# Mutating a nanobody against a putative uroporphyrin-III C-methyltransferase

The target is a putative uroporphyrin-III C-methyltransferase from Gammaproteobacteria.

Target sequence: MIVCKRVYEDKDGYNEGYRVLVDKLWPRGVKKADFHYDEWNKAVAPSTELRKWFHETEDFAEFTQRYNKELEASPENWQSLLAIAKEKSLVLLYSGKDEQHNNAVVLKNFLEHRLSEIK

Starting nanobody, numbered sequentially along its chain: QVQLVESGGGLVQAGGSLRLSCAASGFTFSSNNMHWYRQAPGKEREWVAAILAKGNSTHYADSVKGRFTISRDNAKNTVYLQMNSLKPEDTAVYYCNVNINDEDEDADTYWGQGTQVTVSA

Structure prediction before any mutation:
């Protein structure tokens, strides 16, 4: 079970499951001591180039294609997340304002597709 | 400067056991998840196991589940991989890995130089 949660909408921070921040940059205004997370996985986040490109263009369809290609090229960055998702809820934490068009949504769909292929 | 140094590899017959160690330095070991990867000749590097900093929960690739055990000793800054019931297909260079969560913009992924494990029939 994989869910996306925006860092700023998750103030209590005590959800069950494995909580991973999947942004390249630490969320502005959030102190590490005040934020409950199990992992900050910068390596699984979109590359700096892709993140900046998406911020400028806002083309989510093309962002989705490019980010999927980055994920396919580096399975070492997400194989552990896939293994964890088989055993417990995986919570993908992100900071962007658009809750429907962000990197965590793309990663969630990518991992869910991989889980369905394991059969 | 982050350093990961693997040891404990060697030649072993099928059905045998080996214990790998990875000595870590240059970062706060107890706050970081640790991973083992392996790469067989002519194949892509594959993930083997992880041990999480919080709760010390462990996770394994299906190919090694039930045979391999990852553990850590935070006092010694060392992660271990106990490998039992070894098969020839486990032959690979085994790498220790950490993703260090810095304020840097780039991913801070570090690898050891690896230790060779060879399992003979």
């Amino acid at each position: 079970m994989i869910v996306c949660k925006r860092v700023y909408e998750d103030k209590d921070g005590y959800n069950e499951g494995y909580r991973v921040l999947v942004d390249k940059l630490w969320p502005r205004g959030v102190k590490k001591a005040d934020f409950h997370y199990d992992e900050w996985n910068k390596a699984v986040a979109p590359s700096t180039e892709l993140r900046k490109w998406f911020h400028e263009t806002e083309d989510f369809a093309e962002f989705t294609q490019r980010y999927n290609k980055e994920l396919e090229a580096s399975p070492e960055n997400w194989q552990s997340l896939l293994a964890i998702a088989k055993e417990k809820s995986l919570v993908l934490l992100y900071s962007g304002k658009d809750e429907q068009h962000n990197n965590a949504v793309v990663l969630k769909n990518f991992l869910e597709h991989r889980l369905s292929e394991i059969k | 400067q982050v350093q990961l140094v693997e040891s404990g590899g060697g030649l072993v017959q099928a059905g045998g056991s080996l214990r790998l160690s990875c000595a870590a330095s240059g970062f706060t070991f107890s706050s970081n998840n640790m991973h083992w990867y392996r790469q067989a000749p002519g194949k892509e590097r594959e993930w083997v196991a992880a041990i999480l900093a919080k709760g010390n929960s462990t996770h394994y690739a299906d190919s090694v589940k039930g045979r391999f055990t990852i553990s850590r000793d935070n006092a010694k800054n060392t992660v271990y991989l106990q490998m039992n019931s070894l098969k020839p297909e486990d032959t690979a260079v085994y790498y220790c890995n950490v993703n260090i969560n810095d304020e840097d913009e780039d991913a801070d992924t570090y690898w050891g130089q690896g230790t060779q494990v060879t399992v003979s029939a």

All structures and binding effects here are model predictions, and experiments might show something different.

## The CDR2 side of the interface

Step 1 changes the nanobody's K to Y at position 54, in CDR2, and D to W at position 104, in CDR3. K54 grazes target Y37 and D38, while the backbone of D104 hydrogen-bonds to target K42. The variant scores below the starting design, which remains the template, the best design so far. No reliable pose emerges, so contacts cannot show which aromatic side chain is responsible.

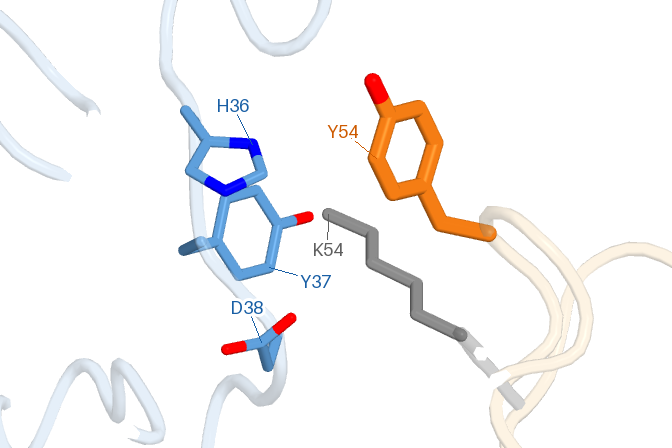
K to Y at position 54, with the old side chain gray, the new one orange and target H36, Y37 and D38 blue. Dashes in these pictures mark polar contacts in a single prediction; the text counts only contacts that most of the models share.

Step 2 makes three CDR2 mutations: L to P at position 52, K to G at position 54 and S to G at position 57. L52 rests against target Y18, K54 skims target Y37 and D38, and S57 just reaches target K88. By the score, this design is inferior to the template. Its placement is uncertain, but a proline and two new glycines could plausibly distort the loop.

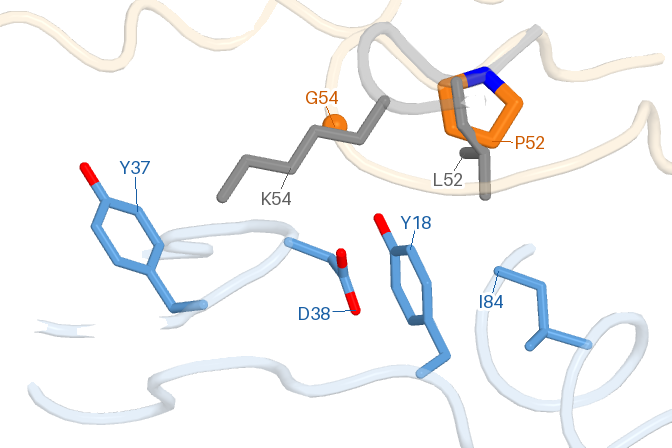
L to P at position 52 and K to G at position 54, overlaid on the template's pose beside target Y18, Y37, D38 and I84.

Step 3 changes only S to D at position 57, where the serine lightly touches target K88. The result scores above the template and replaces it. D57 forms a salt bridge with that lysine, and binder E103 now lies against target K32. The likely benefit is that a marginal contact becomes a pairing of opposite charges.

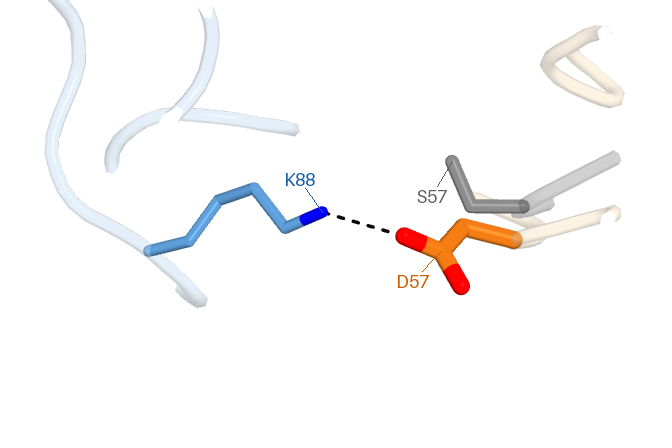
S to D at position 57, beside target K88.

Step 4 combines L to P at position 52, D to E at position 57 and D to R at position 102. L52 leans on target Y18, D57 pairs with target K88, and D102 brushes target W40 and K42. The combination scores below the template and is dropped.

In a shifted pose, P52 and R102 hardly touch the target. E57 keeps the salt bridge and reaches target Y18, but also approaches the negative charge of target D38. Despite new packing elsewhere, binder N33 and H59 lose their hydrogen bonds to target Y18 and E87, respectively. Charge repulsion and the loss of leucine packing may both contribute.

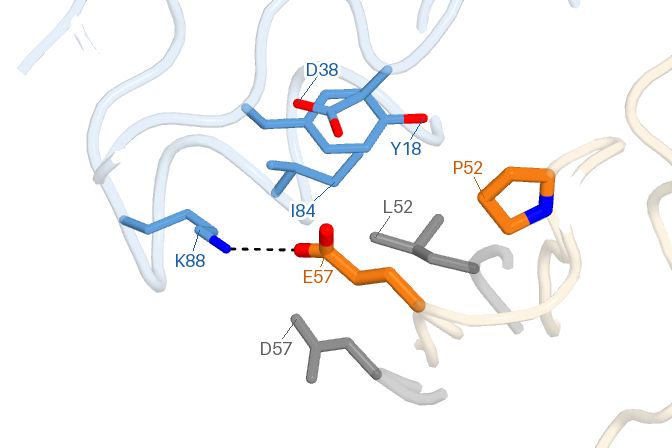
D to E at position 57 and L to P at position 52, with target Y18, D38, I84 and K88.

## The loops facing target D38, W40 and K42

Step 5 alters CDR3 with N to D at position 101, E to G at position 105 and A to S at position 107. N101 sits against target W40 and hydrogen-bonds to its backbone. E105 grazes target K42, to which the backbone of A107 hydrogen-bonds. This variant is superior by the score, and all three mutations enter the template.

D101 still rests on target W40, hydrogen-bonds to target Y37 and bonds through its backbone to target K32. S107 fits against target W40 and K42, while G105 skims target W26 and W40. Binder N99 gains a hydrogen bond to the target W40 backbone, and binder D106 a salt bridge with target K42. The loop appears to settle differently, though no single mutation can take the credit.

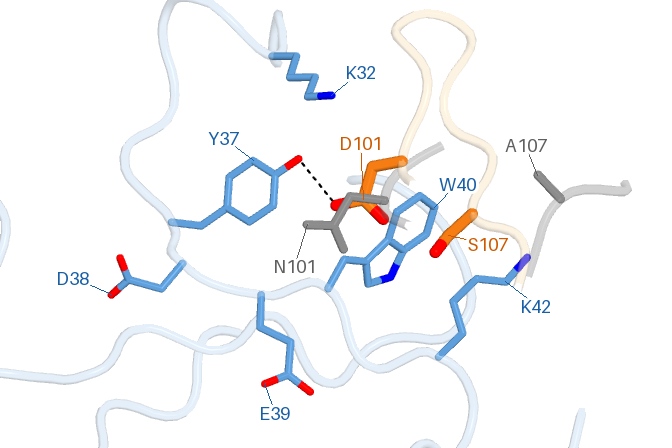
N to D at position 101 and A to S at position 107, with target K32, Y37, W40 and K42 among the residues drawn.

Step 6 introduces L to I at position 52 and K to R at position 54. In the current template, L52 contacts target Y18 and K54 forms a salt bridge with target D38. The pair scores above the template and is carried forward. Both interactions persist, and hydrogen bonds appear from R54 to the backbone of target G17 and from binder N33 to that of target D38. Arginine's broad guanidinium group may help by engaging several partners, although its effect is not separated from isoleucine's.

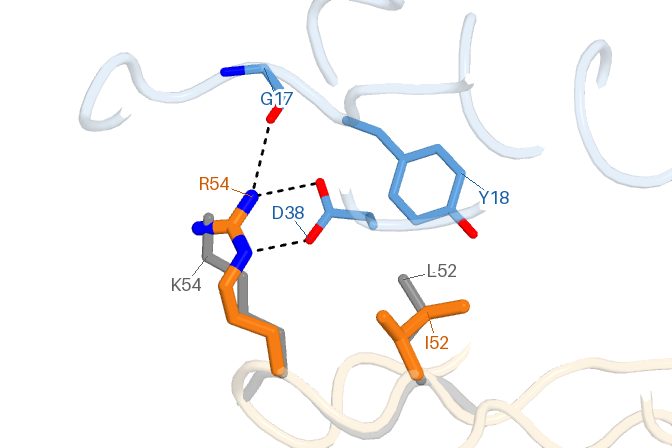
K to R at position 54 and L to I at position 52, beside target G17, Y18 and D38.

Step 7 tries N to Y at position 33, T to D at position 58 and D to S at position 101. N33, in CDR1, hydrogen-bonds to target Y18 and the target D38 backbone. T58 brushes target E87, and D101 engages target K32, Y37 and W40. The design scores far below the template and is discarded. There is no dependable pose, but replacing two hydrogen-bonding residues is a plausible cause.

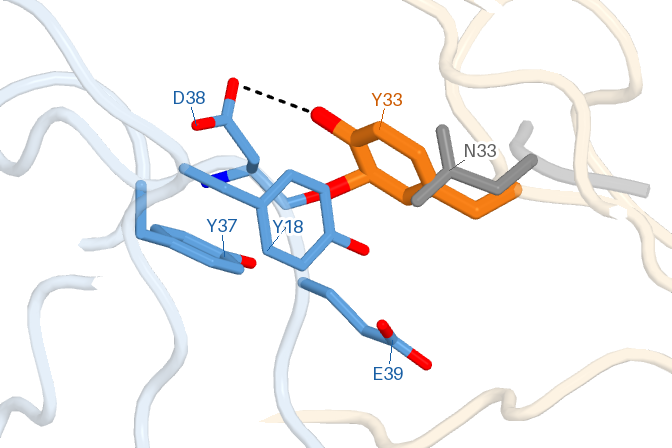
N to Y at position 33, with target Y18, Y37, D38 and E39.

Step 8 is a single mutation, S to V at position 107, where serine lies against target W40 and K42. Valine is inferior by the score, so serine stays. Valine touches the same residues, leaving the difference unexplained by contacts. Its branched, nonpolar side chain may suit this part of the loop less well.

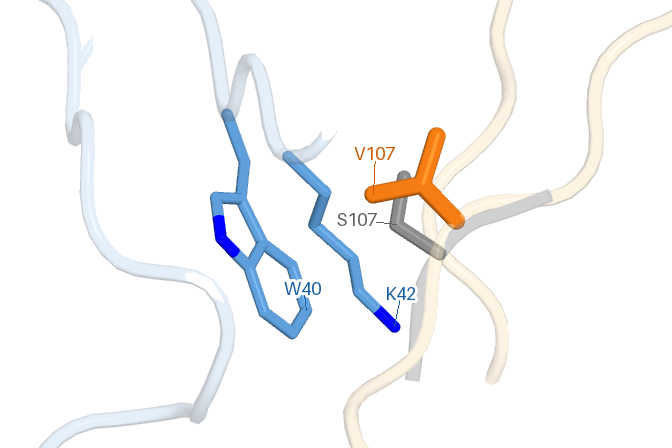
S to V at position 107, beside target W40 and K42.

Step 9 brings together I to L at position 52, R to G at position 54 and D to T at position 106. I52 rests on target Y18, R54 bonds to target G17 and D38, and D106 pairs with target K42. By the score the variant is far inferior, and the template stands. L52 still contacts target Y18, but G54 has no lasting partner and T106 only grazes target W40. Since leucine served in earlier templates, the lost salt bridges are the likelier explanation.

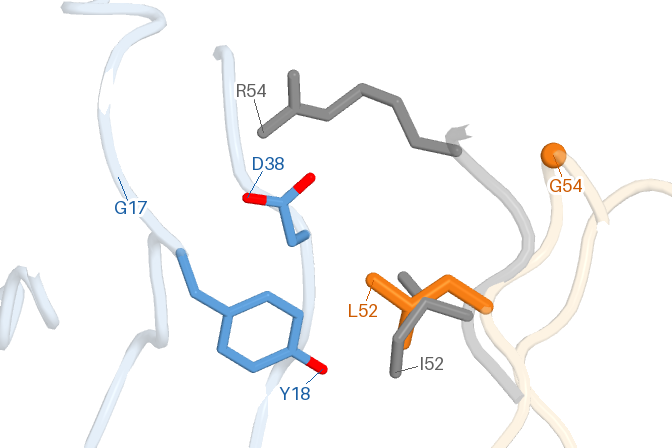
R to G at position 54 and I to L at position 52, with target G17, Y18 and D38.

Step 10 changes N to G at position 33, E to N at position 103 and G to T at position 105. N33 hydrogen-bonds to target Y18 and D38, whereas E103 only skims target K32, and G105 target W26 and W40. This set scores far below the template and is not kept. The variant cannot be placed reliably, so removal of the asparagine's bonds and stiffening of CDR3 remain only possible causes.

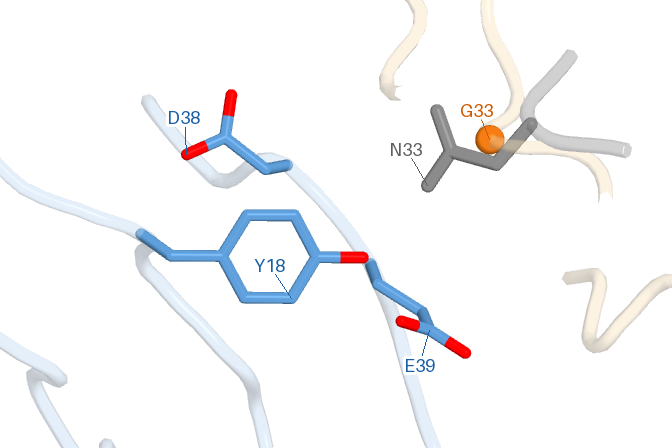
N to G at position 33, beside target Y18, D38 and E39.

## The middle of CDR3

Step 11 applies N to D at position 56, D to Y at position 101 and E to D at position 103. N56 has no stable target contact, D101 engages target K32, Y37 and W40, and E103 brushes target K32. The template is far superior by the score and is retained.

Y101 keeps the packing against target W40 but lacks the aspartate's hydrogen bonds, while contacts at positions 56 and 103 are unchanged. Salt bridges from binder R45 to target E76 and binder D106 to target K42 also disappear, as does packing of binder H59 against target E87. The bulky tyrosine is the main suspect, although it is not tested alone.

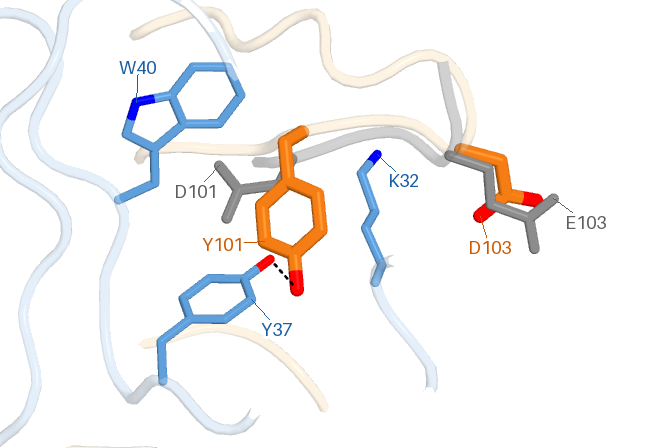
D to Y at position 101 and E to D at position 103, with target K32, Y37 and W40.

Step 12 consists of I to T at position 52, D to T at position 102 and G to D at position 105. I52 lies against target Y18, while D102 lightly touches target K32, and G105 target W26 and W40. Scoring far below the template, the variant is set aside.

The pose moves, leaving T52 scarcely touching target Y18, and T102 and D105 grazing target K42. Binder D101 gains a salt bridge with target K32, but binder R54 loses its bonds to target G17 and D38. A loosened CDR2 may outweigh the new charge pair.

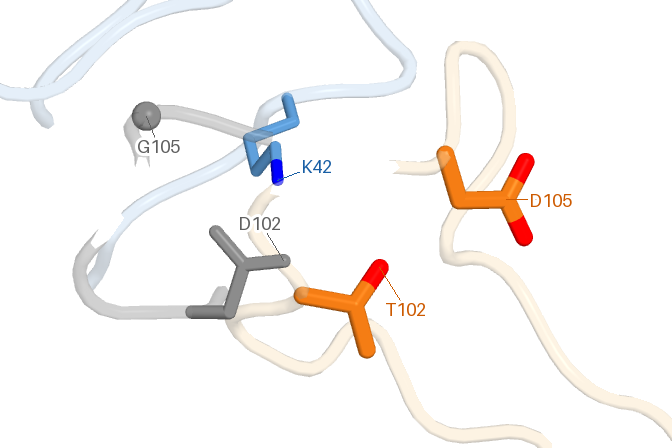
G to D at position 105 and D to T at position 102 near target K42, with the template overlaid on the new pose.

Step 13 isolates G to D at position 105, where glycine makes only glancing contact with target W26 and W40. This mutation alone is far inferior by the score, so glycine remains. The backbone of D105 hydrogen-bonds to target K42, but binder R45 loses its salt bridge with target E76, and binder R54 its bond to target G17. Glycine may permit a loop shape that keeps the rest of the nanobody seated.

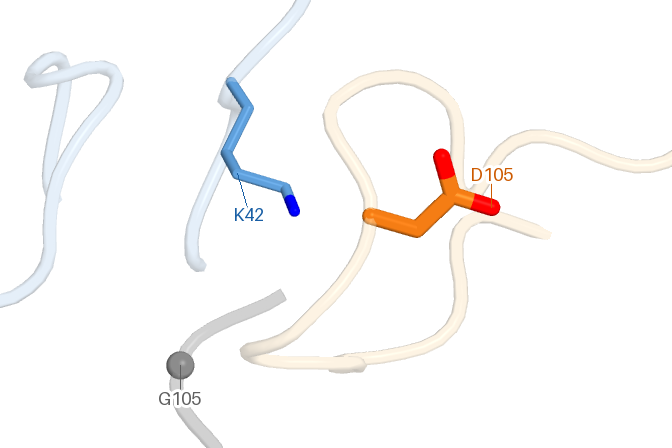
G to D at position 105 beside target K42, with the template overlaid on the new pose.

## Around target Y18 and along CDR3

Step 14 isolates I to T at position 52, where isoleucine rests against target Y18. Threonine scores far below the template and is rejected. No trustworthy pose is found. Both side chains branch at the beta carbon, but threonine is smaller and polar, which suggests that hydrophobic contact with the tyrosine ring matters.

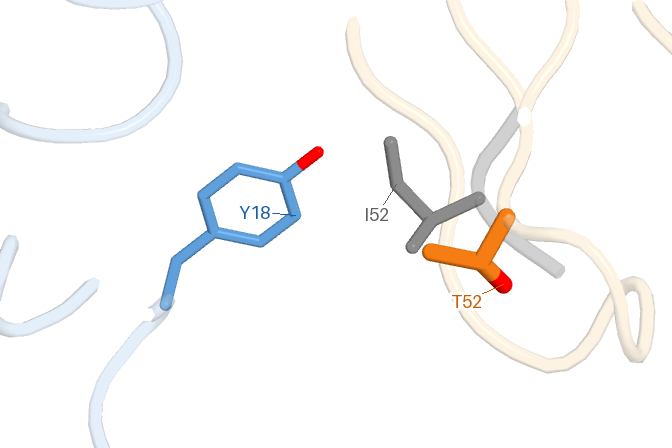
I to T at position 52, beside target Y18.

Step 15 pairs I to Y at position 52 with D to Y at position 106, replacing a packing partner of target Y18 and a salt-bridge partner of target K42. The outcome is far inferior by the score, leaving the template unchanged. Y52 contacts target Y18 and I84, whereas Y106 loses the salt bridge and merely brushes target W40. The lost charge pair, excess bulk at position 52, or both could be responsible.

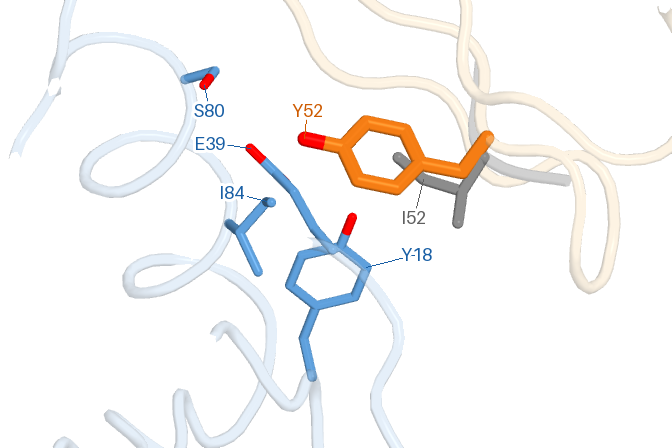
I to Y at position 52, with target Y18, E39, S80 and I84.

Step 16 tests I to F at position 52, R to N at position 54 and G to W at position 105. I52 leans on target Y18, R54 bonds to target G17 and D38, and G105 skims target W26 and W40. The design scores far below the template and is not adopted. It has no reliable pose. Added bulk and the loss of arginine's charge are plausible causes, but cannot be told apart.

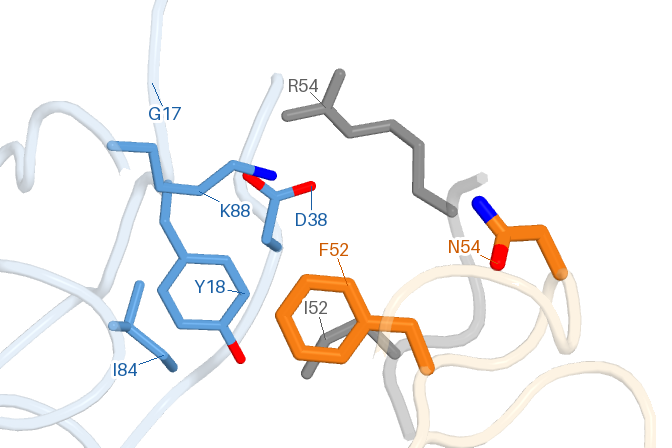
I to F at position 52 and R to N at position 54, with target G17, Y18, D38, I84 and K88.

Step 17 makes D to S at position 102, D to Y at position 108 and T to S at position 109. D102 just reaches target K32, and neither D108 nor T109 holds a persistent target contact. The variant is superior by the score and becomes the template. None of the new residues consistently touches the target, so direct contacts do not explain the gain.

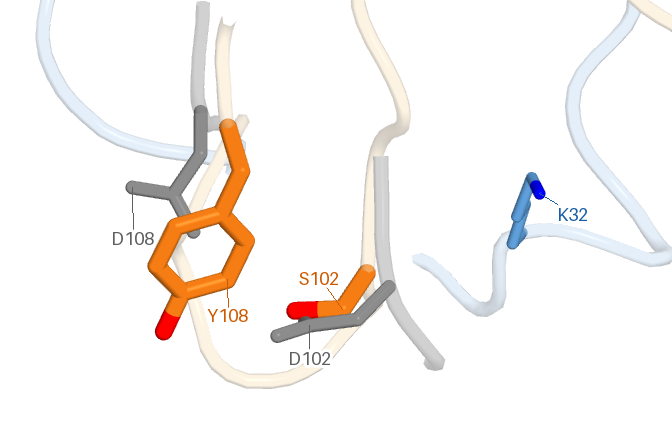
D to S at position 102 and D to Y at position 108, with target K32.

## The whole interface

The best design overall carries the mutations of steps 3, 5, 6 and 17. It scores far above the starting nanobody, and its interface is predicted with confidence.

Final sequence: QVQLVESGGGLVQAGGSLRLSCAASGFTFSSNNMHWYRQAPGKEREWVAAIIARGNDTHYADSVKGRFTISRDNAKNTVYLQMNSLKPEDTAVYYCNVNIDSEDGDSYSYWGQGTQVTVSA

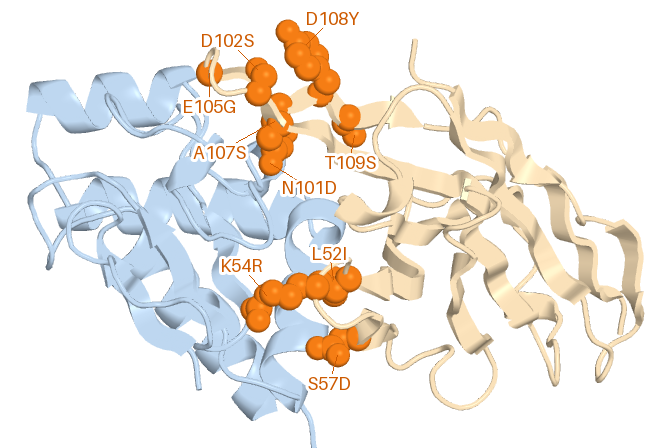
The final complex, with the target pale blue, the binder pale orange and side chains that differ from the start as orange spheres.

In CDR2, the predictions favor a medium-sized aliphatic residue at position 52 against target Y18, flanked by complementary charges: arginine at 54 for target D38 and aspartate at 57 for target K88. Nearby, the best design keeps asparagine at 33 to hydrogen-bond with target Y18 and the target D38 backbone.

In CDR3, they favor aspartate at 101 facing target K32, Y37 and W40, glycine at 105, and a small serine at 107 against target W40 and K42. Binder E103 rests on target K32. Aspartate at 106 seems worth keeping, although its salt bridge is not among the final contacts.

Several binder residues that are never varied also carry the modelled interface. W47 lies against target Q79, S80 and A83, and H59 against target I84 and E87. R45, D62 and K65 form salt bridges with target E76, K86 and E87, respectively.

The predictions argue most directly against threonine at 52, aspartate at 105 and valine at 107, each tested alone. Combined mutations also suggest avoiding proline or aromatic residues at 52, loss of the positive charge at 54, and replacement of binder N33 or D101.